A histidine on a strand of the target is the most distinctive residue of this site: its ring offers a face to pack against as well as nitrogens for hydrogen bonding. The target is a Xanthomonadaceae protein containing a translation elongation factor EFTs/EF1B dimerisation domain, and the binder is a helical minibinder of 63 residues.

Target sequence: MNYTDRFIESYVHNGGIGVLIELGVSDPLIVKSDAFRQLAKDLAIHIAAMAPATVDDLMQQPFAKDPELTINKLVAMAADDFRDKIIILRFVRWSTEVQGPLQPEPPKSPAVIYNLRNPR

Starting binder: MSKKERKLFEVTLKFFRNLLPEEVRKAAGSEEEAVKAVEENAPEFAPELRKSIERMKELLKKQ

Folding the sequences together gives this model.
């Protein structure tokens, strides 16, 4: 284990895809930097688009902005720049497309009936 | 288009296709149709992706 702090980033694409990713670092100051926050966002957006099944799958995928880089290499380069270790700990991706049984199921009835006088 | 440019185009297009609504993605059967669908849906993408969309469009023109 080579981290002492965690950072969670999210990305929601147009109400249809939601992602959370958790990164581990050793220096708590790097999570405040713009460069680290952009890395975290790039990873969340990548997961939304490329739907890796596991962290190992994610690490081997090409980065869309520079596909000669895998995600593993992208993160390693960022870690070198910060003189720290950056670890992808876990992620989750939800999609509103059919994925099999969910619990609880979304209602199939008409949309929640708001008070129609002024539903704002 | 060079081998590197072709790989960039293919990875970028897959990235954006996967973010399109399902019905739009299914309707766009060719690369030209898919790039057009991505362009039409550009406001739905995170703003930092705009340069990647423009680069993808430029690569398609080289075909």
């Amino acid at each position: 284990m080579n981290y002492t702090d965690r950072f969670i980033e999210s990305y929601v694409h147009n109400g249809g895809i939601g992602v959370l990713i958790e990164l581990g670092v050793s220096d708590p100051l790097i999570v405040k930097s713009d460069a680290f926050r952009q890395l975290a966002k790039d990873l969340a957006i990548h997961i939304a688009a490329m739907a890796p099944a596991t962290v190992d799958d994610l690490m081997q995928q090409p980065f869309a902005k520079d596909p000669e880089l895998t995600i593993n290499k992208l993160v390693a380069m960022a870690a070198d720049d910060f003189r720290d270790k950056i670890i992808i700990l876990r992620f989750v991706r939800w999609s509103t497309e059919v994925q099999g049984p969910l619990q609880p199921e979304p209602p199939k009835s008409p949309a929640v009936i708001y008070n129609l006088r002024n539903p704002r | 288009m060079s081998k590197k440019e072709r790989k960039l185009f293919e990875v970028t297009l897959k990235f954006f296709r996967n973010l399109l609504p399902e019905e739009v993605r299914k309707a766009a059967g060719s690369e030209e149709e898919a790039v057009k669908a991505v362009e039409e849906n550009a406001p739905e993408f995170a703003p930092e992706l705009r340069k990647s969309i423009e680069r993808m469009k430029e690569l398609l023109k080289k075909q």

The histidine is target H13. The site also takes in a target helix bearing I45, A48, A49 and M50, a loop running from P62 to E68, and the acidic loop residue E97. Every structure and effect described here comes from a computed prediction of the interface, and none is measured. Each mutant is made from the running best, which at first is the starting binder.

## Mutant 1: K14P and E44G

K14P with E44G is predicted to give a far worse binder. In the starting design, binder K14 in helix 1 rests against target M50, and binder E44 in helix 3 hydrogen bonds to target N14. The mutant cannot be placed on the target with confidence. Proline interrupts a helix's backbone hydrogen bonding, while glycine loosens a helix and has no side chain to offer N14. Either change could be responsible, and neither is kept.

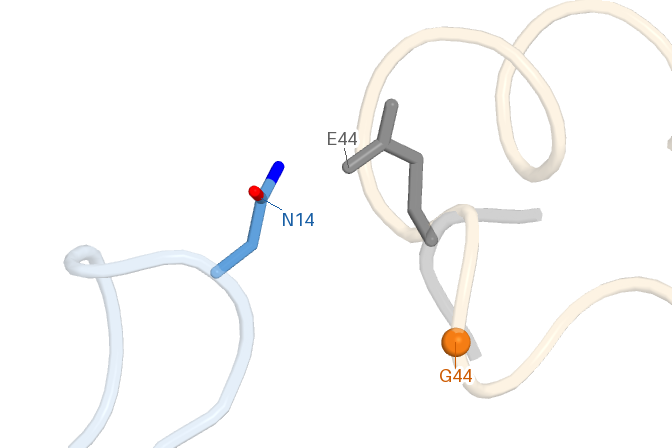
E44G near target N14, with the mutant laid onto the earlier design's pose; close-ups show the old side chain in gray, the new in orange and target residues in blue. Each close-up shows one of several predicted models, with close polar atoms joined by dashes; the text follows the consensus of the predictions, so the two can differ.

## Mutant 2: K4Q

Against the target, the K4Q form is expected to perform worse than the running best. Binder K4, early in helix 1, lies against target E68 and forms a salt bridge with it, whereas Q4 makes no lasting contact. Glutamine is long and polar but uncharged, so the positive charge seems to be what holds this pair together. The lysine stays.

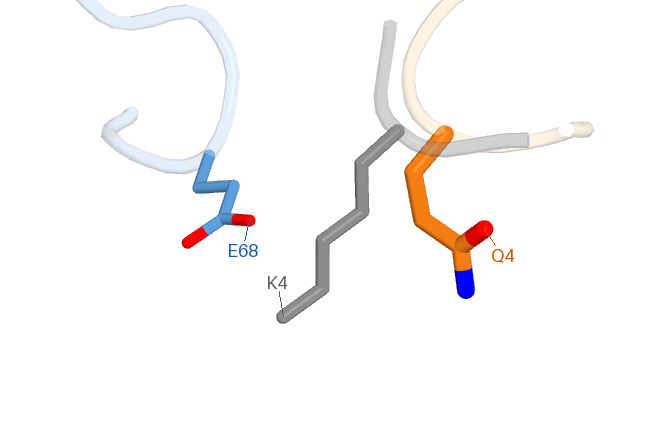
K4Q shown with target E68.

## Mutant 3: V11D

With V11D, the binder is predicted to bind the target far less readily. Binder V11, in helix 1, sits against P62, A64 and P67 of the target loop. With aspartate there, no reliable binding arrangement emerges. Prolines and alanine offer nothing to balance a charge, so the likely cost is that of pulling a carboxylate out of water onto a nonpolar patch. The change is dropped.

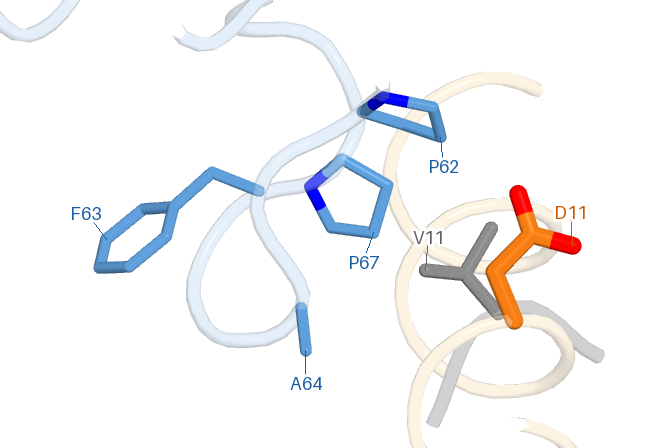
V11D laid onto the earlier design's pose, with target P62, F63, A64 and P67.

## Mutant 4: R25Q

Under R25Q, the modelled interface becomes far weaker. Binder R25, in helix 2, forms a salt bridge with target E97, and without it the binder's placement is uncertain. Binder E22 also lies near E97, so the arginine may both anchor this helix and offset the repulsion between the acids. Neutral glutamine cannot supply that charge, and R25 is retained.

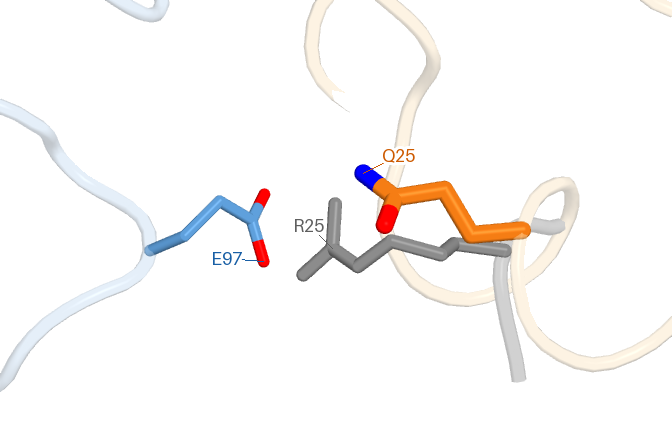
R25Q shown with target E97.

## Mutant 5: A46P

The A46P mutant's affinity is estimated to be higher than that of the running best. Binder A46, in the loop between helices 3 and 4, only grazes target Y11 and I45, while proline settles against both. Elsewhere, binder T12 loses its hydrogen bond to the backbone of target A64. The proline ring probably fills a nonpolar gap, and it may also stiffen the loop, a setting that accepts proline more easily than the middle of a helix does. A46P is carried forward.

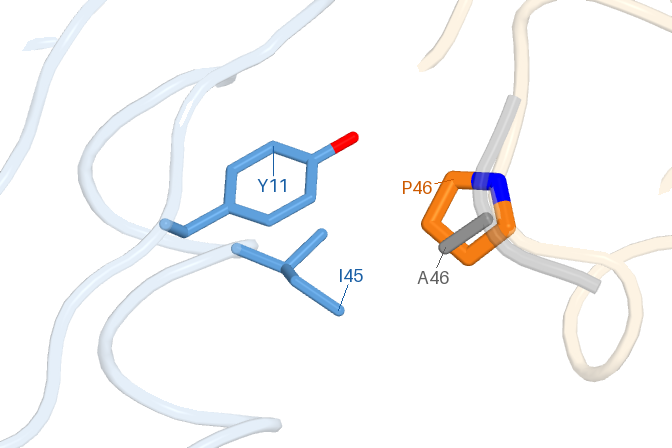
A46P shown with target Y11 and I45.

## Mutant 6: F15N

Set against the running best, F15N shows far inferior predicted binding. Binder F15, in helix 1, spans target I45, A49, M50 and A64, whereas asparagine reaches only M50 and A64. Binder E48 and L49 gain packing on target I45, and L49 on target A64, but binder K4 loses its salt bridge to target E68 and binder K14 leaves target M50. A polar amide is probably a poor match for this nonpolar surface. The change is not kept.

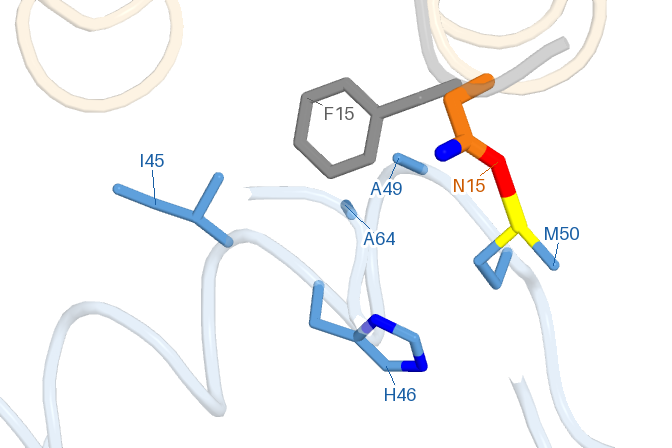
F15N shown with target I45, H46, A49, M50 and A64.

## Mutant 7: F15A and E44D

F15A with E44D is predicted to give a better binder. Binder A15 only brushes target A49, M50 and A64, and binder D44 gives up the hydrogen bond that E44 makes to target N14. The gains lie elsewhere: binder E48 and L49 now meet target I45, and binder L8 reaches target E68. Against these, binder K14 loses its packing on target M50, binder N18 its packing on target A49, and binder E22 its backbone hydrogen bond to target E97.

One reading is that removing the bulky ring lets helix 4 approach the target without burying a polar group, as asparagine would. This mutant alone cannot divide the credit between the changes. Both are carried forward.

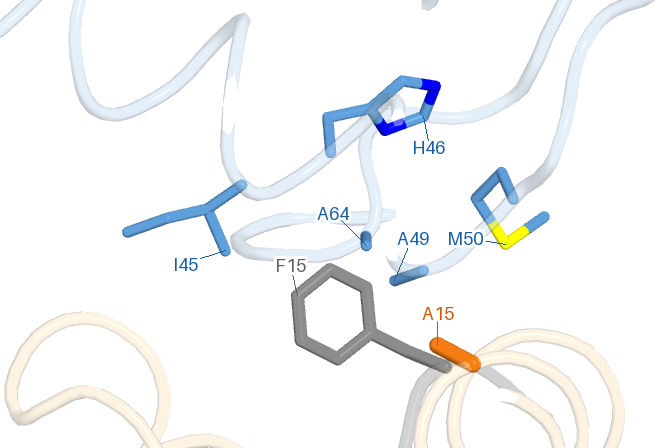
F15A shown with target I45, H46, A49, M50 and A64.

## Mutant 8: E22A and E48Y

The form carrying E22A and E48Y is expected to perform far worse than the running best. Each change removes an acid from beside another: binder E22 lies near target E97, and binder E48 near target D42. Binder A22 still touches E97. Binder Y48 trades a hydrogen bond with target Q38 for one with D42 and lies against target I45 and K65.

However, binder L49 comes off target I45, and binder L8 off target E68. The large tyrosine may shift the binder's seating, though E22A could contribute too. Removing like charges does not guarantee a gain, and both glutamates stay.

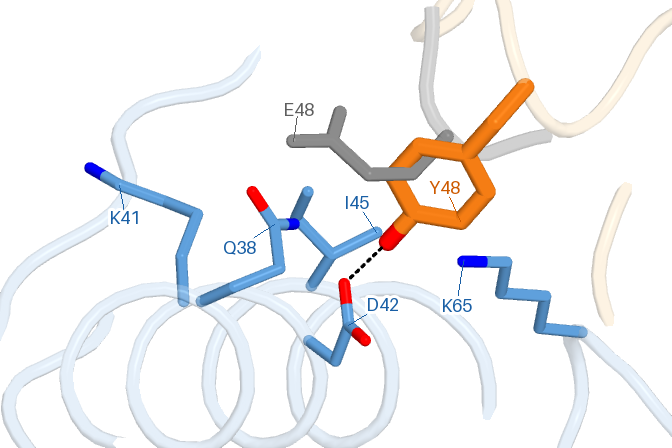
E48Y shown with target Q38, K41, D42, I45 and K65.

## Mutant 9: L8I

With L8I, the binder is predicted to bind the target more readily. At this helix 1 position, leucine and isoleucine both lie against target P67 and E68, so the contacts do not explain the gain. Isoleucine branches closer to the backbone and may fit the loop's surface more snugly. L8I joins the running best.

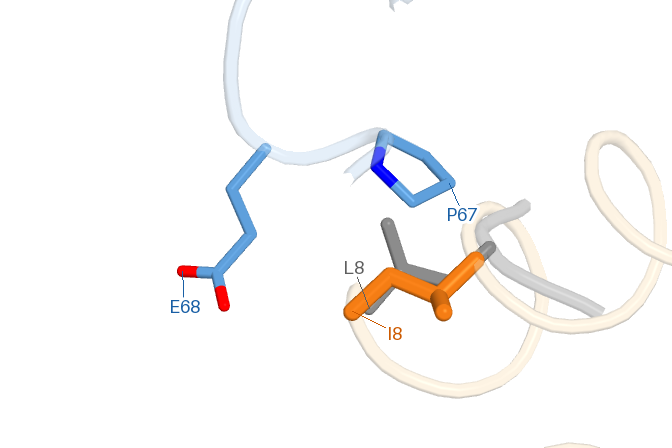
L8I shown with target P67 and E68.

## Mutant 10: L20H

Under L20H, the computed interface becomes far weaker. Binder L20, in the loop after helix 1, hardly reaches target E97. Histidine instead lies against target H13 and hydrogen bonds to H13 and N14, while binder P21 gains contact with E97. But binder R25 loses its salt bridge to E97, and binder D44 and F45 come away from target N14 and H13, respectively. The new hydrogen bonds appear to displace more valuable interactions, so L20 stays.

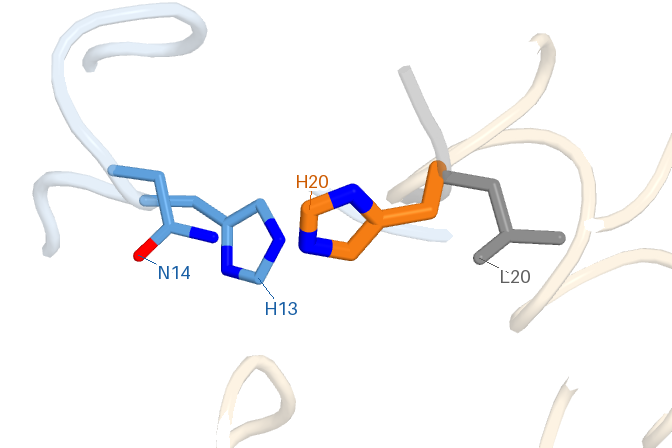
L20H shown with target H13 and N14.

## Mutant 11: V24A

The V24A mutant's affinity is estimated to be close to that of the running best. Neither valine nor alanine at this helix 2 position keeps in contact with the target, and the binder's fold apparently tolerates the smaller side chain. The running best is unchanged.

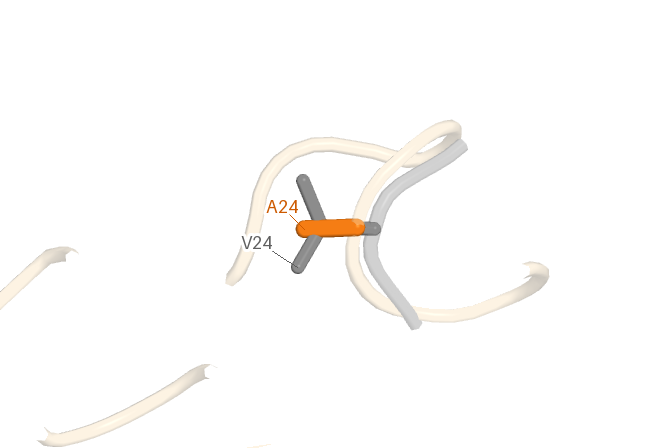
V24A, with no target residue near enough to be drawn.

## Mutant 12: D44E

Set against the running best, D44E is about the same in predicted binding. Binder D44 rests against target N14, and the longer glutamate hydrogen bonds to it. Either acid seems to serve. Because this reverses one change of mutant 7 with little effect, it points to F15A as the likely source of that gain, although L8I is now also present. D44 is retained.

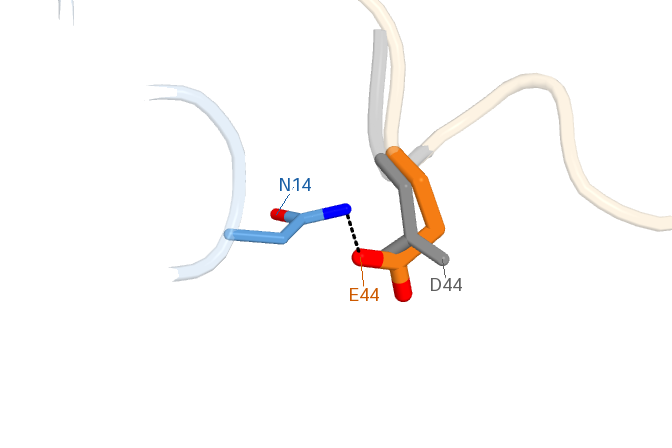
D44E shown with target N14.

## Mutant 13: T12L

T12L is predicted to be a roughly neutral change. Binder T12, in helix 1, skims target A64 and P67. Leucine makes fuller contact with P67, and binder S52 gains a hydrogen bond to the backbone of target A64. These additions bring no clear benefit, and the contacts do not show why. The change is not adopted.

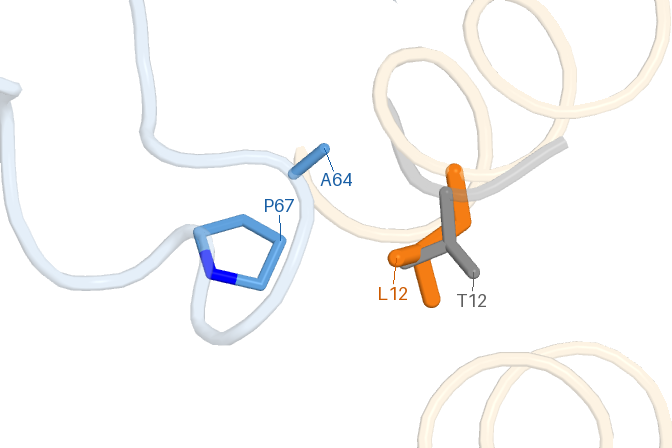
T12L shown with target A64 and P67.

## Mutant 14: L19K

Against the target, the L19K form is expected to perform far worse than the running best. Binder L19, at the end of helix 1, nestles against target H13, A48 and A49, and its backbone hydrogen bonds to H13. The lysine mutant has no dependable placement. Its backbone could in principle make the same bond, so the likely trouble is a charged side chain in a largely nonpolar spot. L19 stays.

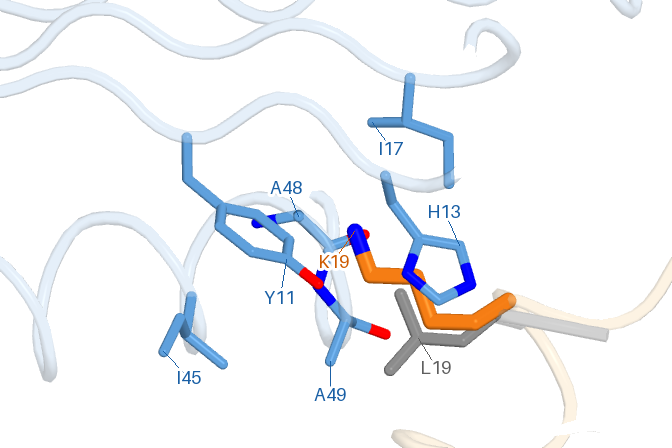
L19K laid onto the earlier design's pose, with target Y11, H13, I17, I45, A48 and A49.

## Mutant 15: A15M

With A15M, the binder is predicted to bind far less readily. Methionine presses on target A49 and A64, which alanine only brushes, and binder V11 gains contact with A64. Yet binder I8 leaves target E68, binder L49 leaves target K65, and binder S52 loses its hydrogen bond to the K65 backbone. Bulk at position 15, even when nonpolar, probably props helix 4 away from the target. A15 is retained.

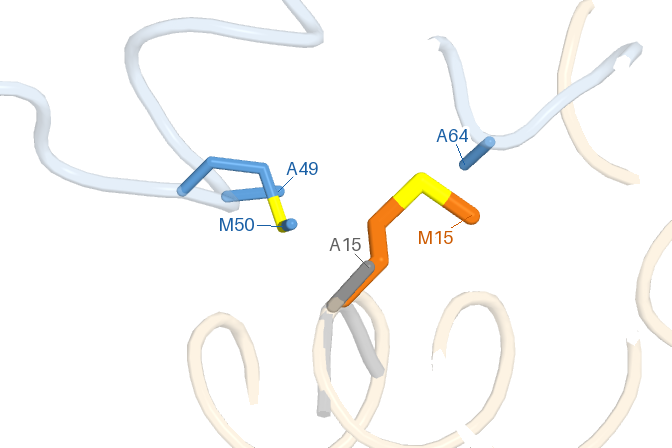
A15M shown with target A49, M50 and A64.

## Mutant 16: S30T

Under S30T, the modelled interface becomes neither clearly stronger nor weaker. Binder position 30 lies in a loop, and neither serine nor threonine holds any contact with the target, which fits the small effect. The change is not kept.

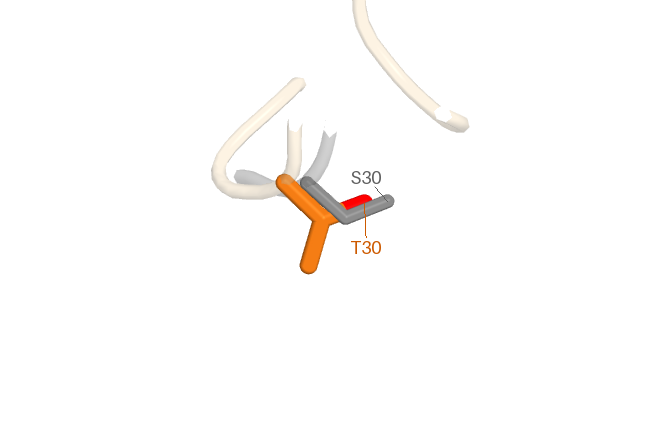
S30T, with no target residue near enough to be drawn.

## The final design

The overall best carries L8I, F15A, E44D and A46P. It is predicted to bind far better than the starting design, and its interface is modelled with confidence.

Final binder: MSKKERKIFEVTLKAFRNLLPEEVRKAAGSEEEAVKAVEENAPDFPPELRKSIERMKELLKKQ

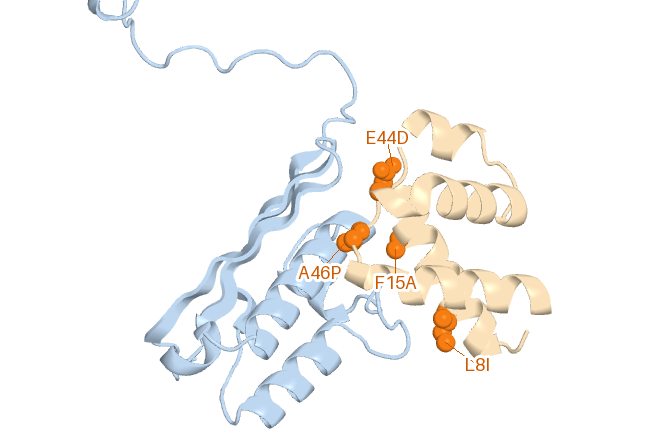
The whole final complex, with the target in pale blue, the binder in pale orange and the side chains that differ from the start as orange spheres.

## What this target wants

The predictions favor positive charges facing the target's loop glutamates: binder K4 and R55 pair with target E68, and binder R25 with target E97. They also favor aliphatic side chains along binder helix 1, with I8 and V11 against the target loop around P67, and L19 against target H13, A48 and A49. In the binder loop before helix 4, F45 meets target H13, and proline suits position 46, against target Y11 and I45.

Of the residues tried at binder position 15, small alanine does best, apparently leaving room for binder E48, L49 and S52 to engage the target around I45 and K65. Either acid serves at binder position 44, and the changes tried at 12, 24 and 30 matter little.

On the binder, the predictions argue against charge at 11 or 19, loss of charge at 4 or 25, a polar or bulky residue at 15, and histidine at 20. They also disfavor K14P with E44G and E22A with E48Y, each judged only as a pair. Above all, they favor side chains that fit without dislodging the contacts around them.